# Reading a minibinder interface on a cupin protein

The target is a cupin type-2 domain-containing protein: MEMHQFCYDRDIRIVLCNLKDSLFPFHKHTHIPDLVYCSKGAIQVELPDLQQKYIVNQGDFFQIPPNVRHRFANKDIEVESRYIILQIGEFSIEFFKNIEEIEPLLANIEPKTRLSSDIFIKDYNADIQYIIEDFKNNRKKEISTEEQADIIQALEVFLQNGYKSKFPEKSYFFA

The starting design is a 75-residue minibinder: MKIEDAGKVLKKRFGMTVTITDAANEEIIEIVVMMVRSLLKSFGLTDEQIDEVIEQTREKVKEVGLDEVLKILFN

Computed backbone of the complex, before any changes:
Amino acid sequence: MEMHQFCYDRDIRIVLCNLKDSLFPFHKHTHIPDLVYCSKGAIQVELPDLQQKYIVNQGDFFQIPPNVRHRFANKDIEVESRYIILQIGEFSIEFFKNIEEIEPLLANIEPKTRLSSDIFIKDYNADIQYIIEDFKNNRKKEISTEEQADIIQALEVFLQNGYKSKFPEKSYFFA
Amino acid sequence: MKIEDAGKVLKKRFGMTVTITDAANEEIIEIVVMMVRSLLKSFGLTDEQIDEVIEQTREKVKEVGLDEVLKILFN
């Protein structure tokens, strides 16, 4: 697993992960959702407490609700996948190591492959556009040119599909 | 670079809270190390400076546990 992070104004975080045969462990973010975009390959988002799995194929996006435990897995461990996460708000991460209690909640769950297009962005459109322009105009040497282009694409997808919802929790789970 | 100085950089440039339910294991320690490495690299530290911080992080985890190290670096 390879990770790259970019932070803006202490409340905007962009994460790029390359994933092959490893797992990003079970964790949650108390106050913020994850906006997830798959730029290469395919990933599985696992939601043990909701007994759900979602496949995020290349070009697809998914929103993980605040305070919901999740794990990222590669769909095919023989093919490297890449995903980008946009996180806006007060950052926290809580890790859970008790796999023996958590993994049984995911047993015999058929992954869903039809994903909702609804995502929620909390009045940050101008900030995200600024970050897109920063990535377009300034080389980020810690990542490849392909990885940098993938971040731009992810942010553009989030802007194109983002909106405010009166009931954002109902928008997360349409598959 | 000293781990305490790295913690000041992390807290100044990026505020986050990192917690672990139950005692830490090697898998979680490696994820924390990966997070520290990637953040410090994005803030412009050299690979040598980062390697020194990571070595101290691993030593400190053995001495006082991961929760205390998280207070130094993040919390």

The binder lays its strand alongside target residues F91 to F95, joined by backbone hydrogen bonds, and the following loop reaches target K97. Its second helix covers target F24, P25 and F95 and the stretch from M1 to Q5, while its first helix ends near target C7, R10 and R13.

All structures and binding effects here are computed, not measured. Each trial modifies the incumbent, the best design so far, and is compared with it.

## Trial 1: F14D, E27R and M34V

Binder F14, in the first helix, rests against target C7, R13 and F91. In the second helix, E27 grazes target L23, P25 and I99, and M34 contacts target M1, M3 and F24. Is the effect of F14D, E27R and M34V on affinity positive, negative or null?

Prediction: Strongly negative. The starting design stays.

D14 has no stable contact, R27 meets target M1 and P25, and V34 meets target M3 and H4. Lost hydrophobic packing may be responsible, but no single change can be blamed.

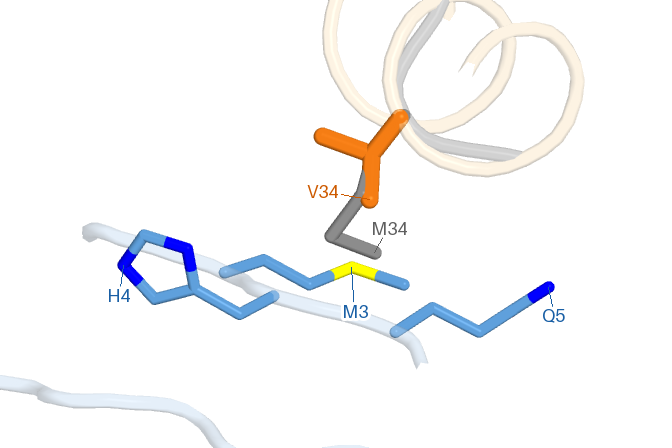
M34V near target M3, H4 and Q5, with the old binder laid onto the new pose, the old side chain gray, the new one orange and target residues blue. Dashes in these pictures mark polar contacts in a single prediction; a bond that most other predictions lack is treated as absent in the text.

## Trial 2: M34F

M34F puts an aromatic ring where the binder's methionine meets target M1, M3 and F24. How does binding fare?

Prediction: Severely impaired. The incumbent stays.

F34 finds no lasting contact, and hydrogen bonds from binder K12, T17 and S38 to the target are lost. A rigid ring probably fits poorly where a flexible chain could settle, disturbing the wider interface.

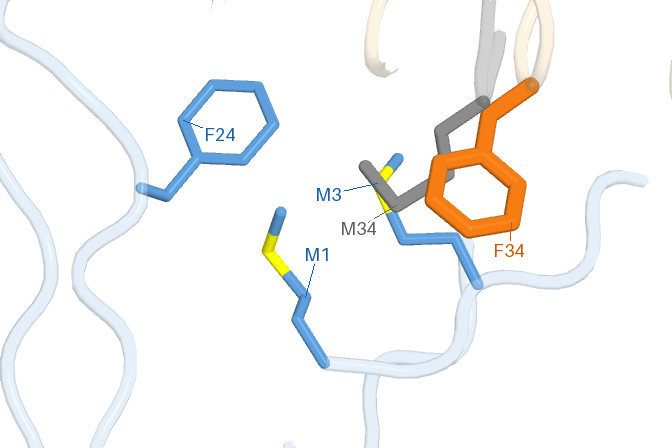
M34F beside target M1, M3 and F24.

## Trial 3: F14S and N25T

Binder F14 lies against target C7, R13 and F91, and loop residue N25 against target K97. Would swapping the incumbent for the F14S and N25T variant improve binding?

Prediction: Yes, an improvement. Both changes carry forward.

S14 only brushes target C7, R10 and F91, while T25 keeps the K97 contact. Binder M16 now reaches target R13, and binder I28 trades target P25 for K97. Removing the ring may let its neighbours settle, though neither change is tested alone.

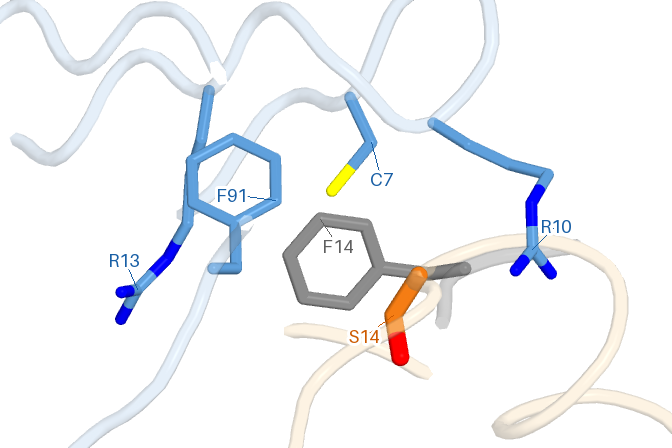
F14S with target C7, R10, R13 and F91.

## Trial 4: K11R

K11, in the binder's first helix, hydrogen-bonds to target R10 through its backbone. Is K11R harmful or helpful?

Prediction: Neither, apparently. The incumbent keeps K11.

R11 makes the same bond. A backbone contact is presumably indifferent to this exchange of positive side chains.

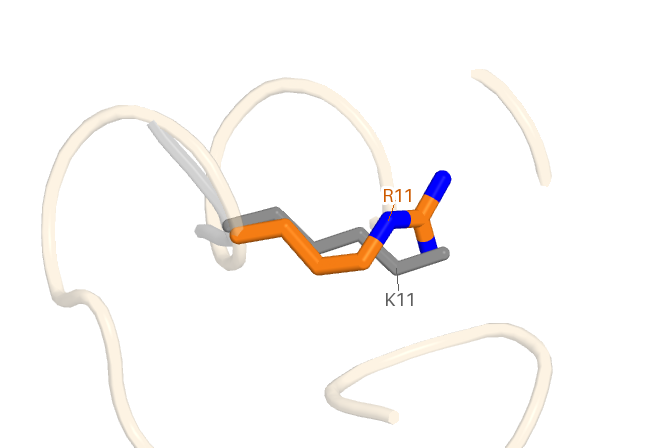
K11R, with no target residue near enough to draw.

## Trial 5: R13P

The binder's own R13, also in the first helix, makes only glancing contact with target C7 and R10. Is the R13P variant worse at binding than the incumbent?

Prediction: Yes, far worse. The change is dropped.

P13 holds no stable contact, and binder I28 loses target K97. Proline lacks a backbone amide hydrogen and restricts the chain, so it likely distorts the helix. Even a residue at the fringe can matter structurally.

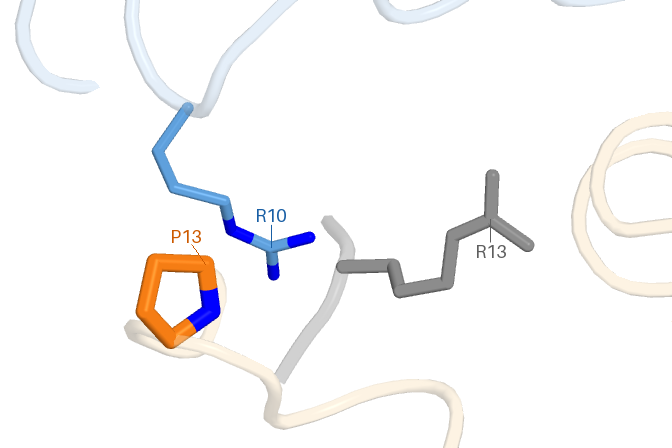
R13P near target R10, with the old binder overlaid on the new pose.

## Trial 6: K12L, L39I and S42T

The backbone of binder K12 bonds to target R10. In the second helix, L39 touches target Q5 and S42 bonds to that residue's backbone. What do K12L, L39I and S42T do to the strength of the complex?

Prediction: They weaken it greatly. None is kept.

Those contacts survive, while I39 adds target C7 and T42 adds target F6. However, binder M35 loses its backbone bond to target Q5, and binder T17 leaves target S92. Isoleucine and threonine branch close to the backbone and may strain the helix, although K12L could also contribute.

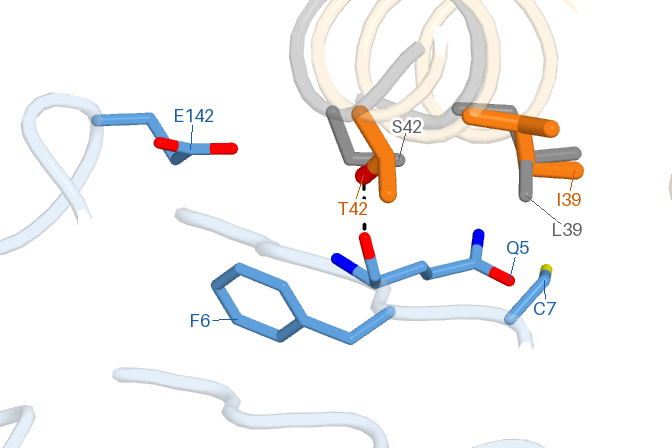
S42T and L39I with target Q5, F6, C7 and E142.

## Trial 7: S38N

S38, in the binder's second helix, sits against target M3 and H4 and hydrogen-bonds to Q5. Is the effect of S38N on affinity positive, negative or null?

Prediction: Negative, by a wide margin. Serine stays.

N38 bonds to the backbone of target M3 but gives up serine's packing and its Q5 bond. The space seems to suit a very small polar group.

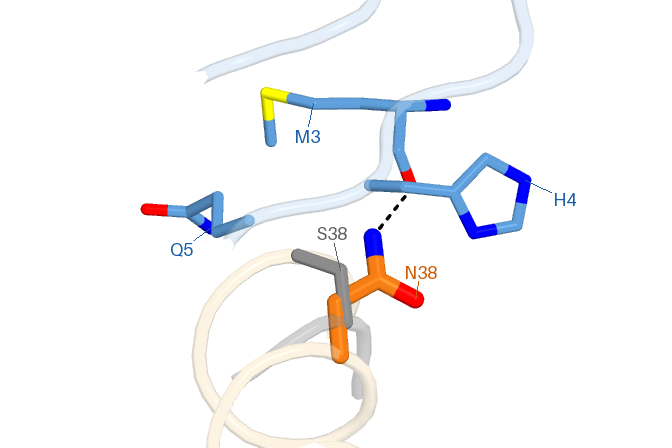
S38N beside target M3, H4 and Q5.

## Trial 8: I20L, A23G and F43W

In the binder, strand residue I20 skims target F95, loop residue A23 skims target K97, and second-helix F43 rests on target C7. What is the binding outcome of I20L, A23G and F43W?

Prediction: Improved binding. This variant becomes the incumbent.

L20 settles against target F95, G23 remains marginal, and W43 has no persistent contact. Binder I28 regains target P25 and binder S38 adds packing against target Q5, while binder M35 loses F95. Leucine's fit against the ring is a plausible cause, but the changes share the credit.

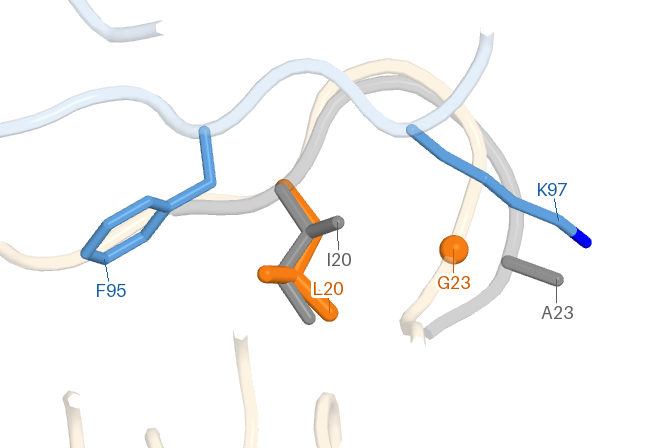
I20L and A23G with target F95 and K97.

## Trial 9: M34F and K41R

Binder M34 now contacts target M1 and M3, and K41, further along the helix, touches target E142. Would adopting M34F and K41R improve binding?

Prediction: No, a setback. The incumbent stands.

F34 touches only target M3, while R41 retains E142. Given trial 2, the ring is the likelier cause.

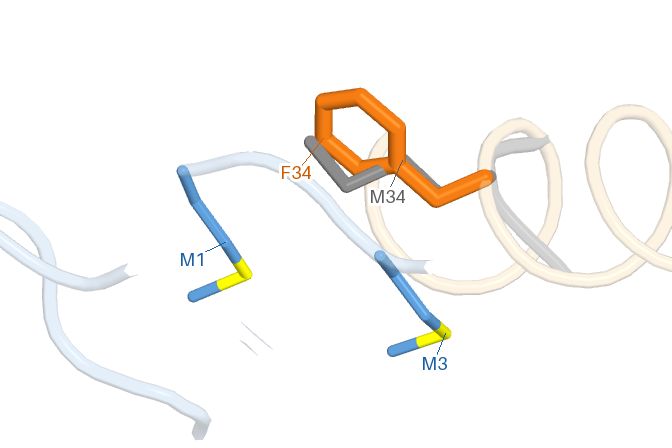
M34F next to target M1 and M3.

## Trial 10: T21A

Binder loop residue T21 hydrogen-bonds to target E94, pairs backbones with F95 and leans on F96. Is T21A harmful or helpful?

Prediction: Helpful, apparently. A21 joins the incumbent.

Alanine replaces the E94 bond with simple packing and keeps the other contacts. Next door, binder D22 gains hydrogen bonds to the backbones of target K97 and N98. The smaller side chain probably lets the loop seat better, repaying the lost bond.

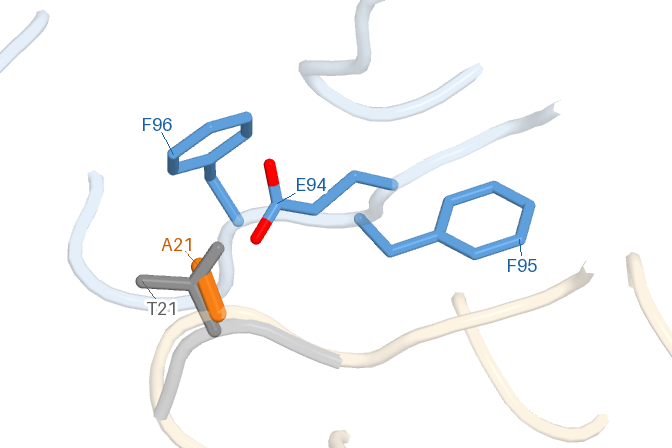
T21A with target E94, F95 and F96.

## Trial 11: D22R and M34W

Binder D22 bonds to target K97 and N98, while binder M34 lies against target M1 and M3. Does the D22R and M34W variant bind worse than the incumbent?

Prediction: Yes, much worse. Both changes are discarded.

R22 touches target N98 and forms a salt bridge with E101, but aspartate's hydrogen bonds vanish. W34 contacts target M3, H4 and Q5 and bonds to the M3 backbone. Meanwhile, binder V18 and I28 lose packing. Either bulky newcomer could be displacing a better arrangement.

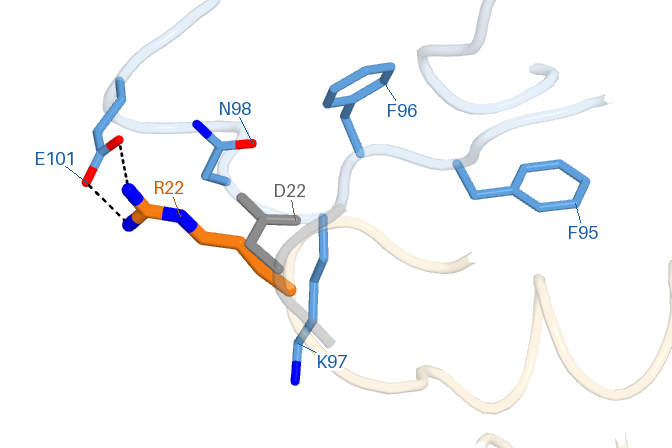
D22R with target F95, F96, K97, N98 and E101.

## Trial 12: M34L

M34L replaces the binder methionine beside target M1 and M3 with leucine. What does this do to the strength of the complex?

Prediction: Nothing notable. M34 remains.

L34 reaches the same partners, suggesting that a nonaromatic hydrophobic chain of similar size is enough.

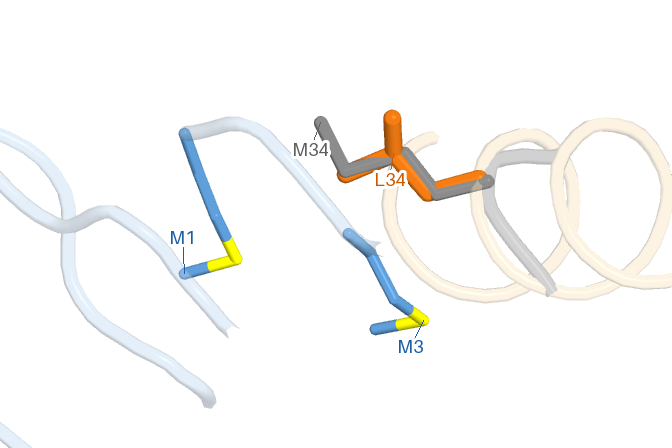
M34L beside target M1 and M3.

## Trial 13: D22E and S42R

Binder D22 holds the target backbone at K97 and N98, and binder S42 holds it at Q5. Is the effect of D22E and S42R on affinity positive, negative or null?

Prediction: Negative. The incumbent holds.

E22 still bonds to the backbone of target K97 but merely touches N98. R42 loses the Q5 bond, meets target F6 and forms a salt bridge with E142, close to the target's positive K140. Lost bonds, charge repulsion or both may explain the decline.

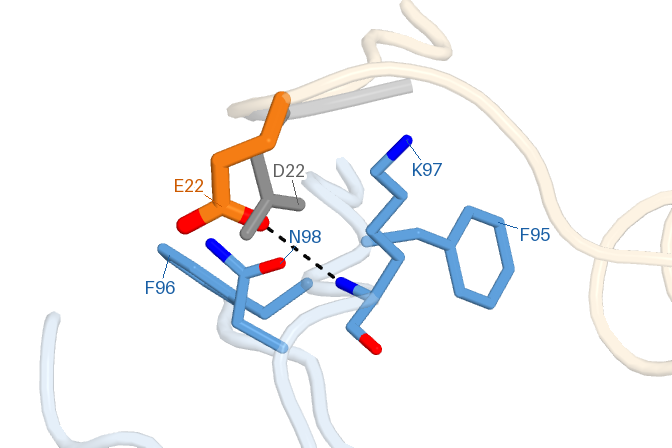
D22E with target F95, F96, K97 and N98.

## Trial 14: M16D and S42N

M16, on the binder's strand, contacts target R13 and F91, and binder S42 bonds to the backbone of target Q5. How does binding turn out with M16D and S42N?

Prediction: Essentially unchanged. Neither carries forward.

D16 keeps target F91 and forms a salt bridge with target R13. N42 touches target F6 and bonds to the C7 backbone. Binder W43 gains target C7, but binder T17 loses its backbone pairing with F91, so gains and losses may cancel.

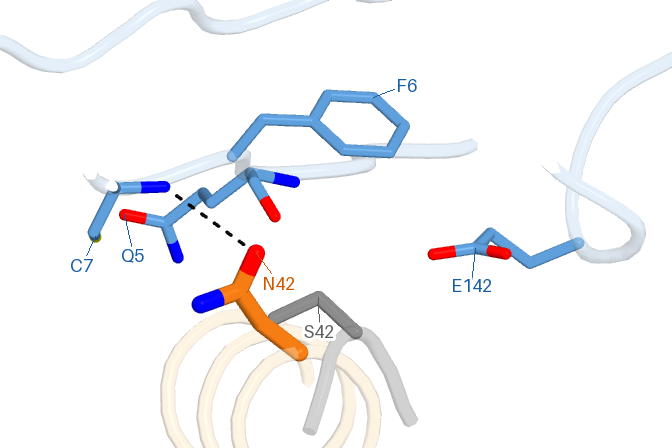
S42N near target Q5, F6, C7 and E142.

## Trial 15: A24W

A24, in the binder's loop, only grazes target K97. Would switching to the A24W variant improve binding?

Prediction: No, it's a lateral move. Alanine stays.

W24 is just as marginal, and the backbone of binder D22 loses its bond to K97. The large ring probably faces mostly solvent.

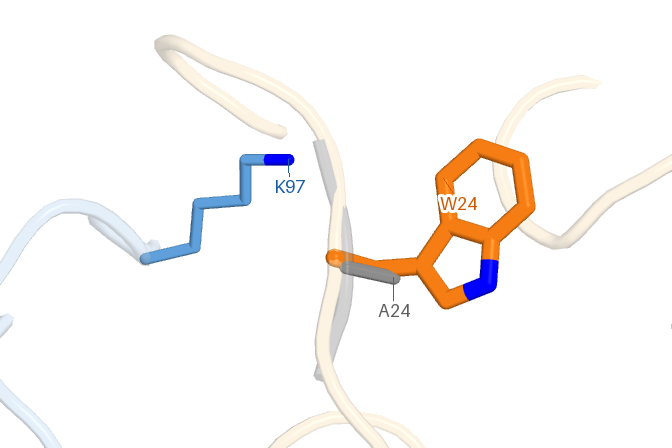
A24W beside target K97.

## Trial 16: S14D, D22Y and K41H

The backbone of binder S14 now bonds to target R13, binder D22 bonds to target K97 and N98, and binder K41 touches target E142. Is combining S14D, D22Y and K41H harmful or helpful?

Prediction: Harmful, apparently. The incumbent is retained.

D14 adds a salt bridge with target R13, and H41 keeps E142. Y22 lies across target F96, K97 and N98 and retains the bond from its own backbone, but aspartate's side-chain bonds are gone. That loss may outweigh the additions, though it is not isolated here.

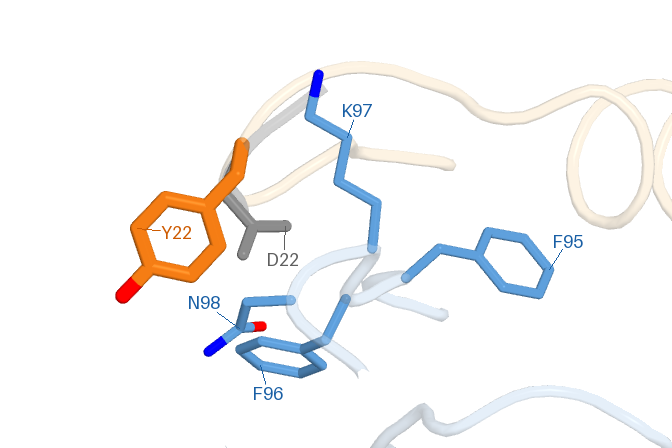
D22Y with target F95, F96, K97 and N98.

## Trial 17: I28W

I28, in the binder's second helix, nestles among target P25, F95 and K97. Is the I28W variant a worse binder than the incumbent?

Prediction: Yes, far worse. Isoleucine stays.

W28 keeps those partners and adds target F96. Yet binder I31 and M34 lose target M1, and binder D22 loses its backbone bond to K97. Despite some new contacts elsewhere, the ring probably wedges the helix out of position.

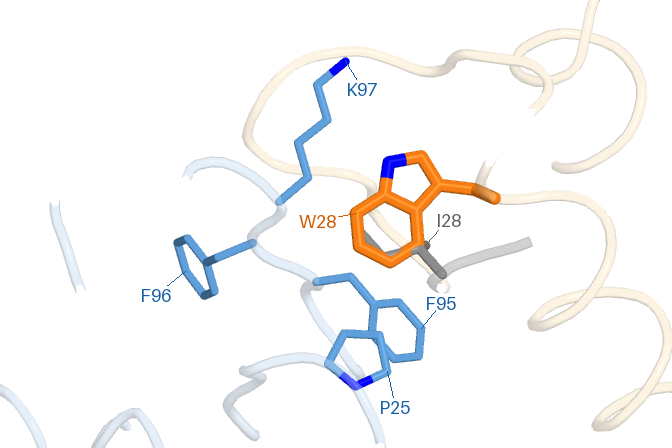
I28W among target P25, F95, F96 and K97.

## What this target wants

The best design overall comes from trial 10. It carries F14S, I20L, T21A, A23G, N25T and F43W, and is predicted to bind far better than the start, with a confidently modelled interface.

Its sequence is: MKIEDAGKVLKKRSGMTVTLADGATEEIIEIVVMMVRSLLKSWGLTDEQIDEVIEQTREKVKEVGLDEVLKILFN

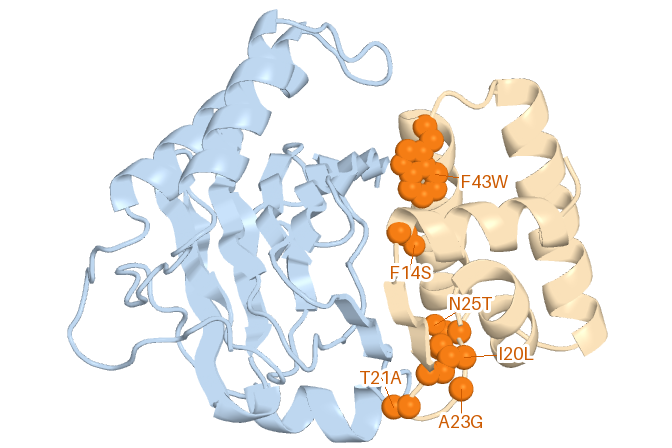
The final complex, with the target pale blue, the binder pale orange and side chains that differ from the start as orange spheres.

The predictions favor a binder whose T17, T19 and A21 pair backbones with target F91, I93 and F95, while aliphatic V18, L20, I28 and I31 surround target F95. In the binder's loop, they favor small alanine at 21 beside aspartate at 22, which bonds to the target backbone at K97 and N98. Every replacement of D22 fares worse, though always alongside other changes.

Along the binder's second helix, the preferred side chains are modest in size: isoleucine at 28, methionine or leucine at 34, and serine at 38 against target Q5. Small polar residues also appear to suit binder positions 14 and 42, on the evidence of combined changes.

The predictions argue against tryptophan at 28, aromatic rings at 34, asparagine at 38 and proline at 13. They favor preserving the close fit and its hydrogen bonds over adding bulk or salt bridges at their expense.